Refitting an antibody to a helix of an excisionase-family domain

A tryptophan projects from a helix near the C-terminus of the target, an excisionase-family DNA binding domain-containing protein from Terriglobus roseus. The binder is an antibody Fv. All structures and binding effects here are computed, not measured, and may be mistaken.

Target sequence: MPNSEERVPLVSERMRSRLAGEVLTPKEVASELKLNERTVVRHLTEGKLPGVKVGSVWRIPRARLELFLWTGEV

Starting Fv: VH: EVQLVQSGAEVKKPGESLKISCKGSGYIFDFYRIGWVRQMPGKGLEWMGVIIPGYGLSRYSPSFQGQVTISADKSISTAYLQWSSLKASDTAMYYCARDSEEPPGTLERILMVVWGKGTTVTVSS VL: QSVLTQPPSASGTPGQRVTISCSGSSSKFRRSNFYWYQQLPGTAPKLFIYRNNNRPSGVPDRFSGSKSGTSASLAISGLRSEDEADYYCAAVDRSLLLFVFGTGTKVTVL

In silico complex, binder last:
Amino acid sequence: MPNSEERVPLVSERMRSRLAGEVLTPKEVASELKLNERTVVRHLTEGKLPGVKVGSVWRIPRARLELFLWTGEV
Amino acid sequence: EVQLVQSGAEVKKPGESLKISCKGSGYIFDFYRIGWVRQMPGKGLEWMGVIIPGYGLSRYSPSFQGQVTISADKSISTAYLQWSSLKASDTAMYYCARDSEEPPGTLERILMVVWGKGTTVTVSS
Amino acid sequence: QSVLTQPPSASGTPGQRVTISCSGSSSKFRRSNFYWYQQLPGTAPKLFIYRNNNRPSGVPDRFSGSKSGTSASLAISGLRSEDEADYYCAAVDRSLLLFVFGTGTKVTVL
């Protein structure tokens, strides 16, 4: 059965993220930070970036990422 | 071990440019935030802004947005604070400070833990 | 615009307990952790309290911090002459994602 989170289309995800908080993939984070995806996954695993792993998939809420990047709070 | 070494005192005239430095050592420079703090003579601490050197991203307090530039050169583990045209009101002590992990292995950081000794900037005619 | 307000001064005699308040708006600071810094004359600030009530190694246990809502407090028990300094609270403004220092409190030991 599916995890606690449901997959939605990418365009809908951007609309929902503006209202309820955007959730990023490691690939999207890598693009924004100008890193390769492997580096982002390593940083998530090492606790250098915030994220939640659901099964084999990392999910990175934008609001949490920005709070952590600028302030170190979570 | 972990240290922030700031550049020496500066005496300048209004209208001159200035770039002061904060060199980090004893840690991986890219992964720690460097914040800048102003303290005018006899006054309190003012947070100016922050840089995340590994991502080249900086953020400013509204009072300082457009007044200074915060930058870094990762290849020499150095953060910078820069003015294109100094004013007498820029006379102050300027500190840099770095966050820390505590305890190790946790995500949450403790801000402004390791401080440089400060750079005195005097701007007068 | 973000302000953490402290009393400008506080004083006590040796051995007394001194408390310093720090307050800010609920919308900016309610979920934030509070920090306290000591600044001795002519020196850089030094972290004394983090995450509301924790002391770094080397800070005497007569220094304690607390938080209630959007207000924080630093208490110095057993006041000593070496505690004469400026004290600043600080916290993250969570609406602007900025760090903010309080207005500062000069502690005088009489």

Numbering runs sequentially along each chain. H: and L: mark the heavy and light chains, and unprefixed residues belong to the target. Each step is compared with the parent, the best design so far.

Initially, H:Val50, H:Ile52, H:Leu57 and H:Arg59 of CDR-H2 surround that tryptophan, Trp70. H:Arg33 hydrogen-bonds to the backbone of Phe68 and Leu69, CDR-H3 reaches the loop from Gly47 to Pro50, and the light chain meets Glu73.

Step 1 puts alanine in place of H:Ser58 in CDR-H2. The calculation has no clear preference. Either residue only grazes Trp70, so the hydroxyl seems dispensable, although the pose moves. Serine stays.

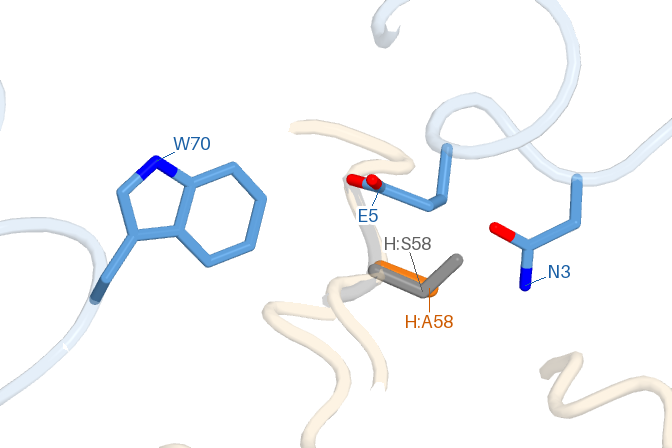
Alanine in place of H:Ser58 near Trp70, with the old binder overlaid on the new pose, the old side chain gray, the new one orange and target residues blue. These views use one predicted model apiece and draw its polar contacts as dashes; the description keeps to bonds found in a majority of the models.

Step 2, methionine in place of neighboring H:Arg59, comes out behind in the prediction. Both residues lie against Trp70, but the pose shifts and L:Leu97 loses that ring. Arginine, whose flat, charged tip suits aromatic faces, may position the tryptophan better, and is retained.

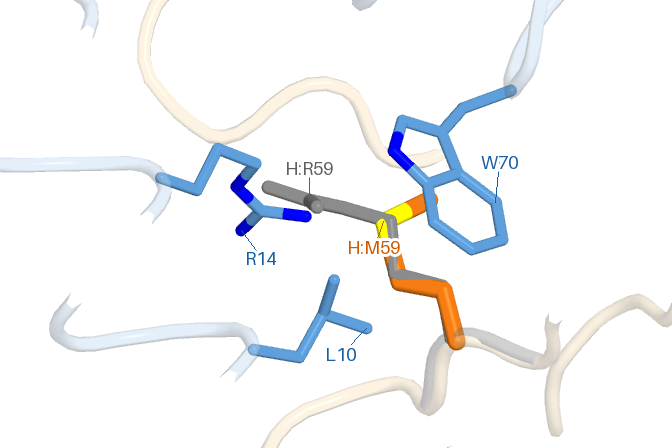
Methionine in place of H:Arg59, shown with Trp70 and Arg14.

Step 3 places arginine in place of L:Val92 in CDR-L3, and is strongly disfavored by the calculation. Valine fits against Thr71 and Glu73, whereas the variant has no reliable pose. Arginine could in principle pair with the glutamate, but probably lacks room here.

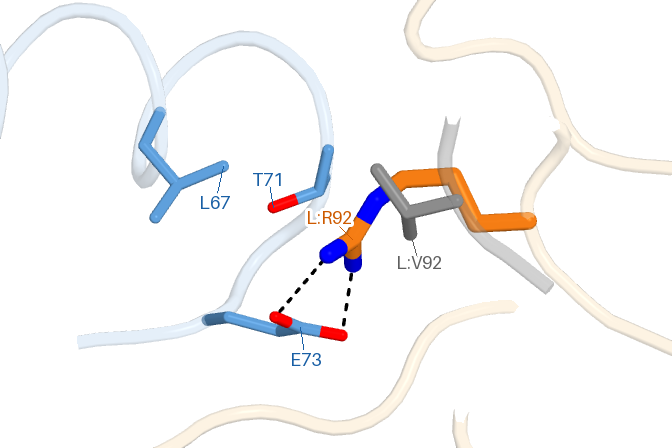
Arginine in place of L:Val92, with Leu67, Thr71 and Glu73.

Step 4 combines leucine in place of H:Arg33, arginine in place of H:Tyr55 and serine in place of L:Asn33. The prediction is about level, so the parent stands. The H:Arg33 backbone bonds disappear, and position H:55 gives up packing on Leu33, Leu35 and Leu69, merely brushing Glu32 and Leu69. Serine keeps a hydrogen bond to Glu73. In the shifted pose, new H:Leu107 contacts with Leu35 and His43 may offset the losses.

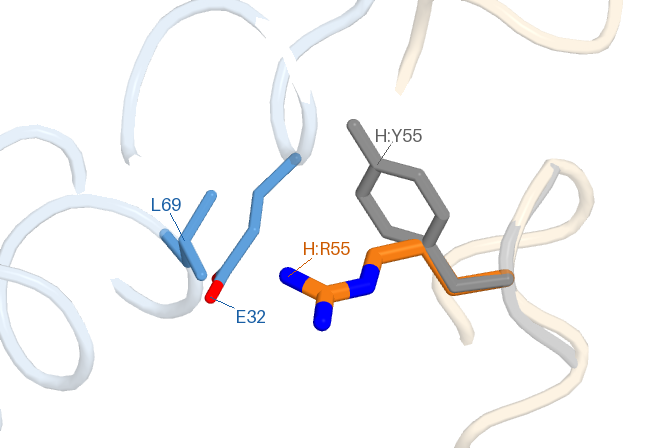
Arginine in place of H:Tyr55, with Glu32 and Leu69.

Step 5 pairs arginine in place of H:Tyr55 with glycine in place of H:Arg109 in CDR-H3. It comes out behind, without a trustworthy pose. The parent's tyrosine covers leucines, poor partners for a charge, and its H:Arg109 lies on Gly72, bonded backbone to backbone. Glycine might loosen that loop, but the two effects cannot be separated.

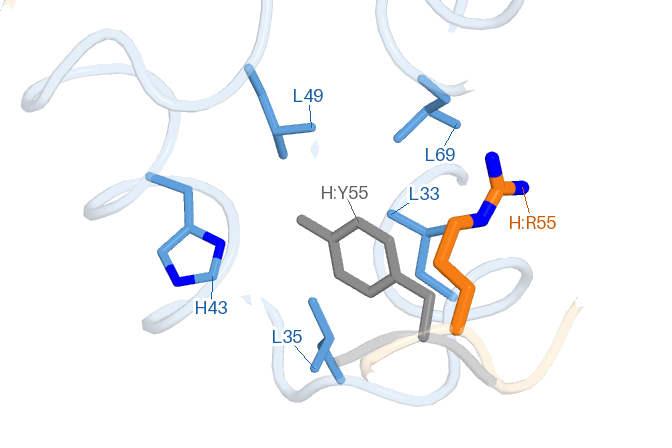
Arginine in place of H:Tyr55, overlaid on the parent's pose near Leu33, Leu35 and Leu69.

Step 6 brings isoleucine in place of H:Leu107 and asparagine in place of L:Tyr35. The calculation rates it much like the parent, which remains. Isoleucine keeps Gly47, Pro50 and Phe68 but lets go of Lys48, Leu49 and Val74, while H:Arg109 gains Phe68. Neither residue at L:35 makes lasting contact. The patch apparently accepts another branched hydrocarbon.

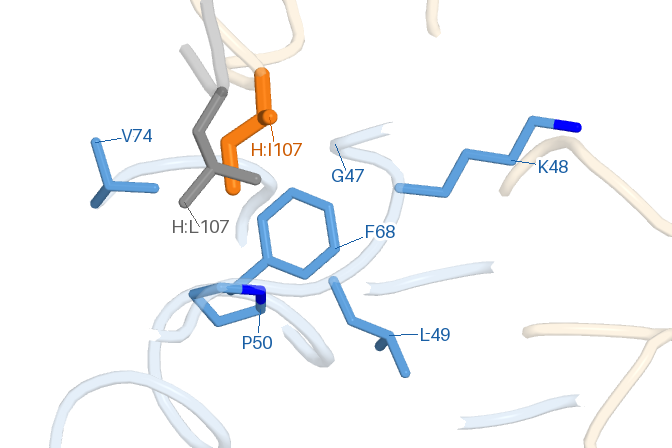
Isoleucine in place of H:Leu107, with Gly47, Pro50, Phe68 and Val74.

Step 7, glutamine in place of H:Pro103 in CDR-H3, is favored by the calculation and becomes the parent. Neither residue holds a contact with the target, yet H:Tyr55 now also packs against His43 and Leu49. Removing proline's backbone constraint may let the binder settle differently, an indirect effect at most.

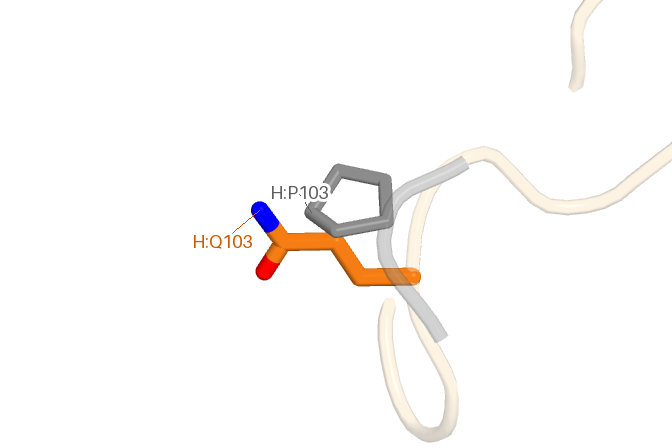
Glutamine in place of H:Pro103, with no target residue near enough to draw.

Step 8 introduces lysine in place of H:Gly54 and tryptophan in place of L:Arg94. The pair falls far behind in the prediction. Tryptophan preserves packing on Leu67 but cannot form arginine's salt bridge to Glu73. Where glycine only skimmed Leu35, lysine reaches His43, and the pose moves, parting H:Tyr55 from His43 and Leu49. Either change could be responsible.

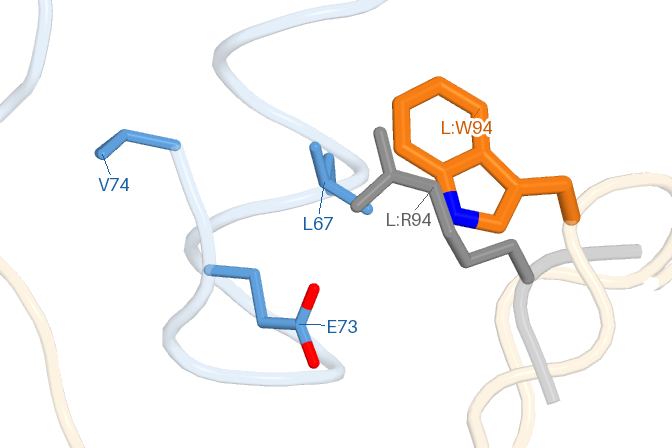
Tryptophan in place of L:Arg94, with Leu67, Glu73 and Val74.

Step 9 uses glutamate in place of H:Arg33 and phenylalanine in place of H:Tyr55. The calculation strongly disfavors it and settles on no dependable pose. Glutamate cannot donate hydrogen bonds to the backbone of Phe68 and Leu69, and phenylalanine lacks the hydroxyl for bonding to His43. Since leucine at H:33 was tolerated in step 4, the negative charge is a plausible but unproven culprit.

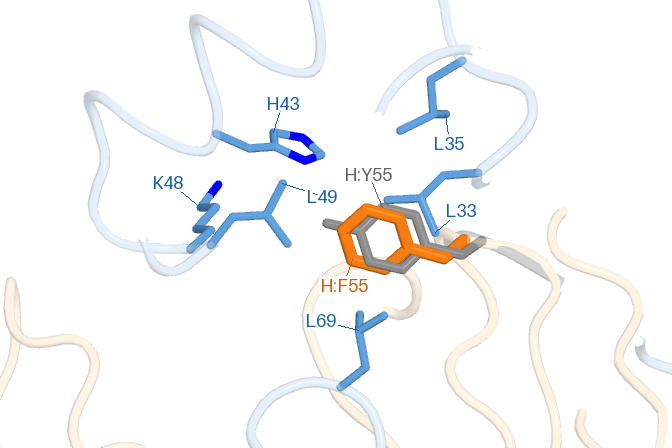
Phenylalanine in place of H:Tyr55, overlaid on the parent's pose near Leu35, His43 and Leu49.

Step 10 has tyrosine in place of H:Phe31, lysine in place of H:Gln103 and asparagine in place of L:Leu96. It draws level in the prediction and is set aside. Either ring at H:31, in CDR-H1, rests on Lys48, and the hydroxyl adds no bond. The other two positions stay clear of the target.

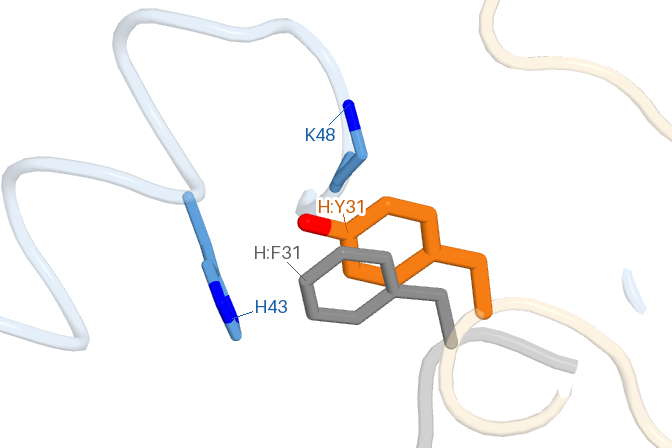
Tyrosine in place of H:Phe31, with His43 and Lys48.

Step 11, serine in place of H:Gly56 with lysine in place of L:Leu97, is disfavored. Lysine retains leucine's contacts with Glu66, Leu67 and Trp70 but loses Thr71, and H:Val50 leaves Trp70. A charge may suit this largely nonpolar spot poorly. Alternatively, serine, though making no steady contact, may strain CDR-H2.

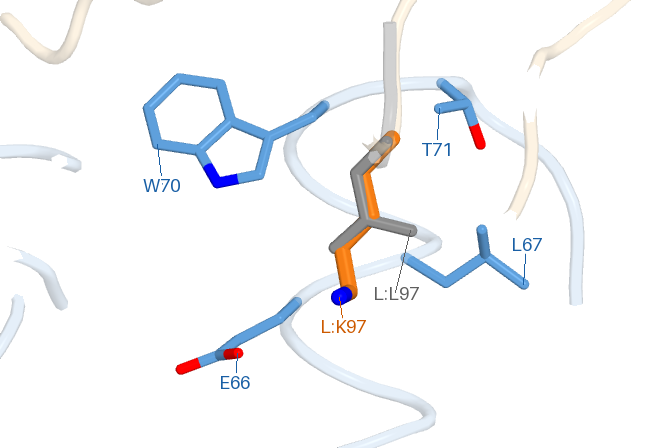
Lysine in place of L:Leu97, with Glu66, Leu67, Trp70 and Thr71.

Step 12 joins leucine in place of H:Gly56, glutamine in place of H:Leu107 and phenylalanine in place of H:Arg109. Together they come out behind. Glutamine touches only Gly47, abandoning leucine's spread over Lys48, Leu49, Pro50, Phe68 and Val74. Phenylalanine packs on Phe68 and Gly72, but the backbone bond to Gly72 goes as the pose shifts. Position H:56 remains out of contact. Lost nonpolar packing is a likely contributor.

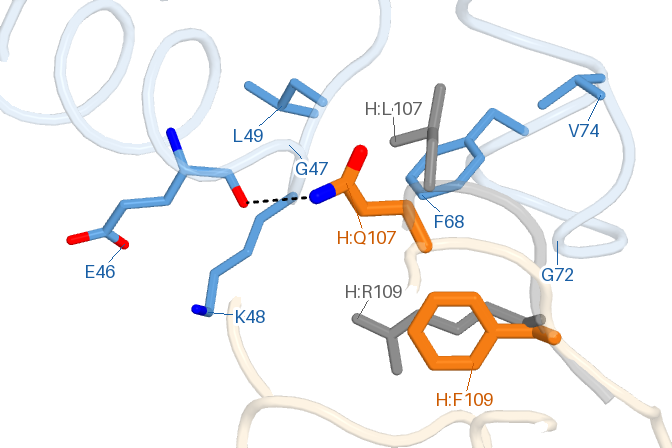
Glutamine in place of H:Leu107 and phenylalanine in place of H:Arg109, with Gly47, Phe68 and Gly72.

Step 13 tests leucine in place of H:Phe31 and arginine in place of H:Thr106. The calculation finds little difference, and the parent is kept. The Lys48 contact and a faint one with Gly47 vanish, and the pose shifts H:Tyr55 away from His43 and Leu49. A new hydrogen bond from L:Arg94 to the Val74 backbone may compensate.

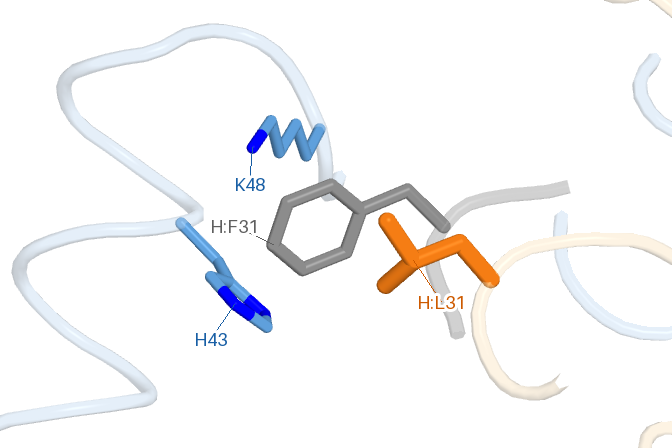
Leucine in place of H:Phe31, with His43 and Lys48.

Step 14 makes three changes: aspartate in place of H:Phe29, leucine in place of H:Tyr55 and valine in place of L:Arg30. It comes out ahead, and all three carry forward. Of these positions only H:55 touches the target, leucine keeping just Leu33 and Leu35. In the new pose, H:Phe31 moves from Lys48 onto Leu49 and Leu69, and H:Asp30 hydrogen-bonds to His43, while H:Arg109 loses its bond to Gly72. CDR-H1 seems to inherit space the tyrosine occupied, though no single change can be credited.

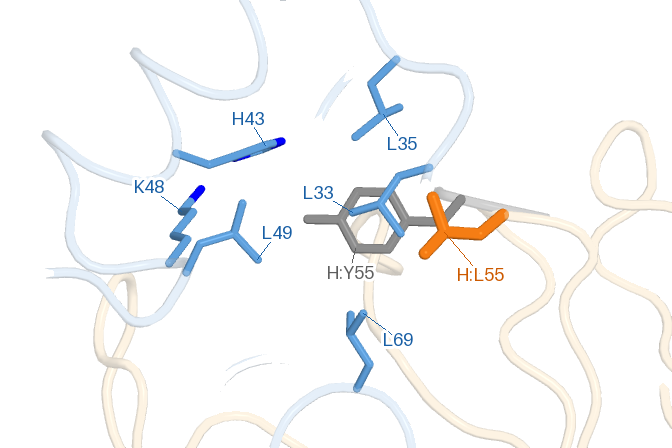
Leucine in place of H:Tyr55, with Leu33, Leu35, His43 and Leu69.

Step 15, methionine in place of H:Leu57 with tyrosine in place of H:Glu108, is neither favored nor disfavored, and is not kept. Methionine adds Leu33 to the existing Trp70 contact, while either residue at H:108 scarcely reaches Val74. Glu73 loses its bonds to L:Asn33 and L:Arg94, perhaps cancelling any gain.

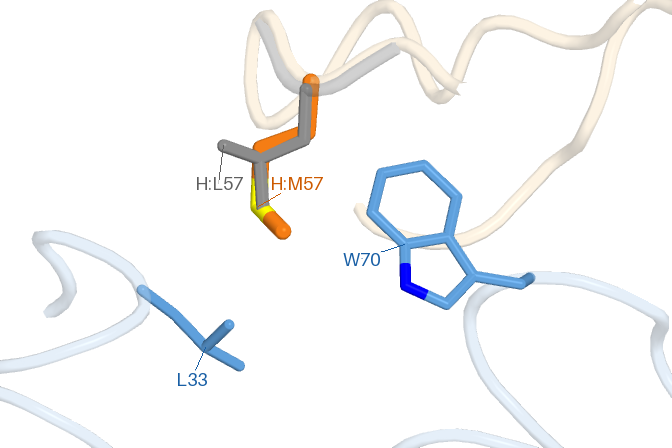
Methionine in place of H:Leu57, with Leu33 and Trp70.

Step 16 combines tyrosine in place of H:Phe31 with methionine in place of H:Leu57. The calculation favors the pair, and both are adopted. Tyrosine keeps phenylalanine's packing on Leu35, His43, Leu49, Phe68 and Leu69, adds Lys48, and hydrogen-bonds to His43. Methionine again spans Leu33 and Trp70, although the L:Arg94 salt bridge is lost. Each change appeared earlier in a level step. The tyrosine may help now because step 14 reseated the ring, but its share is not isolated.

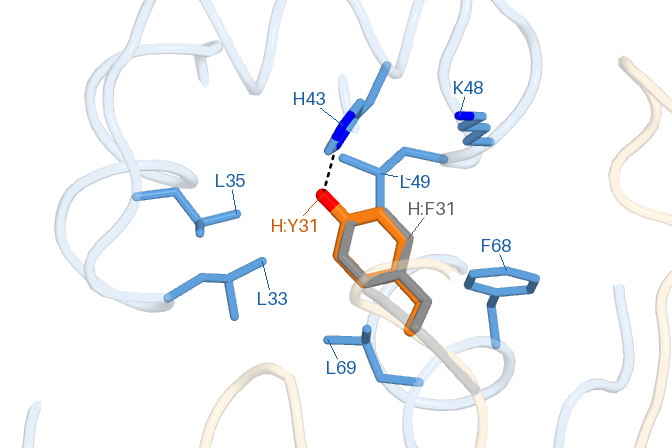
Tyrosine in place of H:Phe31, with Leu35, His43, Leu49, Phe68 and Leu69.

This design, carrying steps 7, 14 and 16, is the best overall. It comes out far ahead of the start, with a confidently predicted interface.

Final Fv: VH: EVQLVQSGAEVKKPGESLKISCKGSGYIDDYYRIGWVRQMPGKGLEWMGVIIPGLGMSRYSPSFQGQVTISADKSISTAYLQWSSLKASDTAMYYCARDSEEQPGTLERILMVVWGKGTTVTVSS VL: QSVLTQPPSASGTPGQRVTISCSGSSSKFVRSNFYWYQQLPGTAPKLFIYRNNNRPSGVPDRFSGSKSGTSASLAISGLRSEDEADYYCAAVDRSLLLFVFGTGTKVTVL

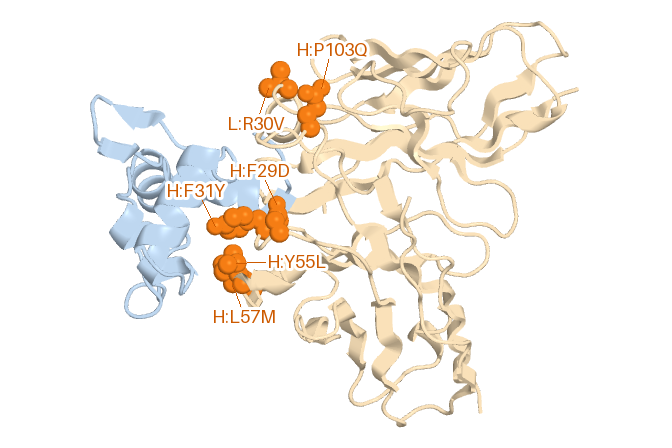
The final complex, with the target pale blue, the binder pale orange and side chains that differ from the start as orange spheres.

For this target, the predictions favor a nonpolar surface edged with hydrogen bonds. Trp70 is enclosed by H:Val50, H:Ile52, H:Met57, H:Arg59 and L:Leu97. The patch of Leu35, Leu49, Phe68 and Leu69 takes an aromatic ring at H:31, with a hydroxyl for His43, alongside leucine at H:55. A branched hydrocarbon at H:107 covers Pro50 and Phe68. H:Arg33 supplies bonds to the target backbone, and L:Asn33 and L:Tyr35 to Glu73, where a salt bridge appears optional.

The calculation argues most directly against arginine at L:92 and methionine at H:59. Combined changes also warn, less certainly, against negative charge at H:33, lysine at L:97, glutamine at H:107, and replacing the CDR-H2 glycines or H:Arg109. Positions outside the interface, such as H:103, can still improve the predicted fit.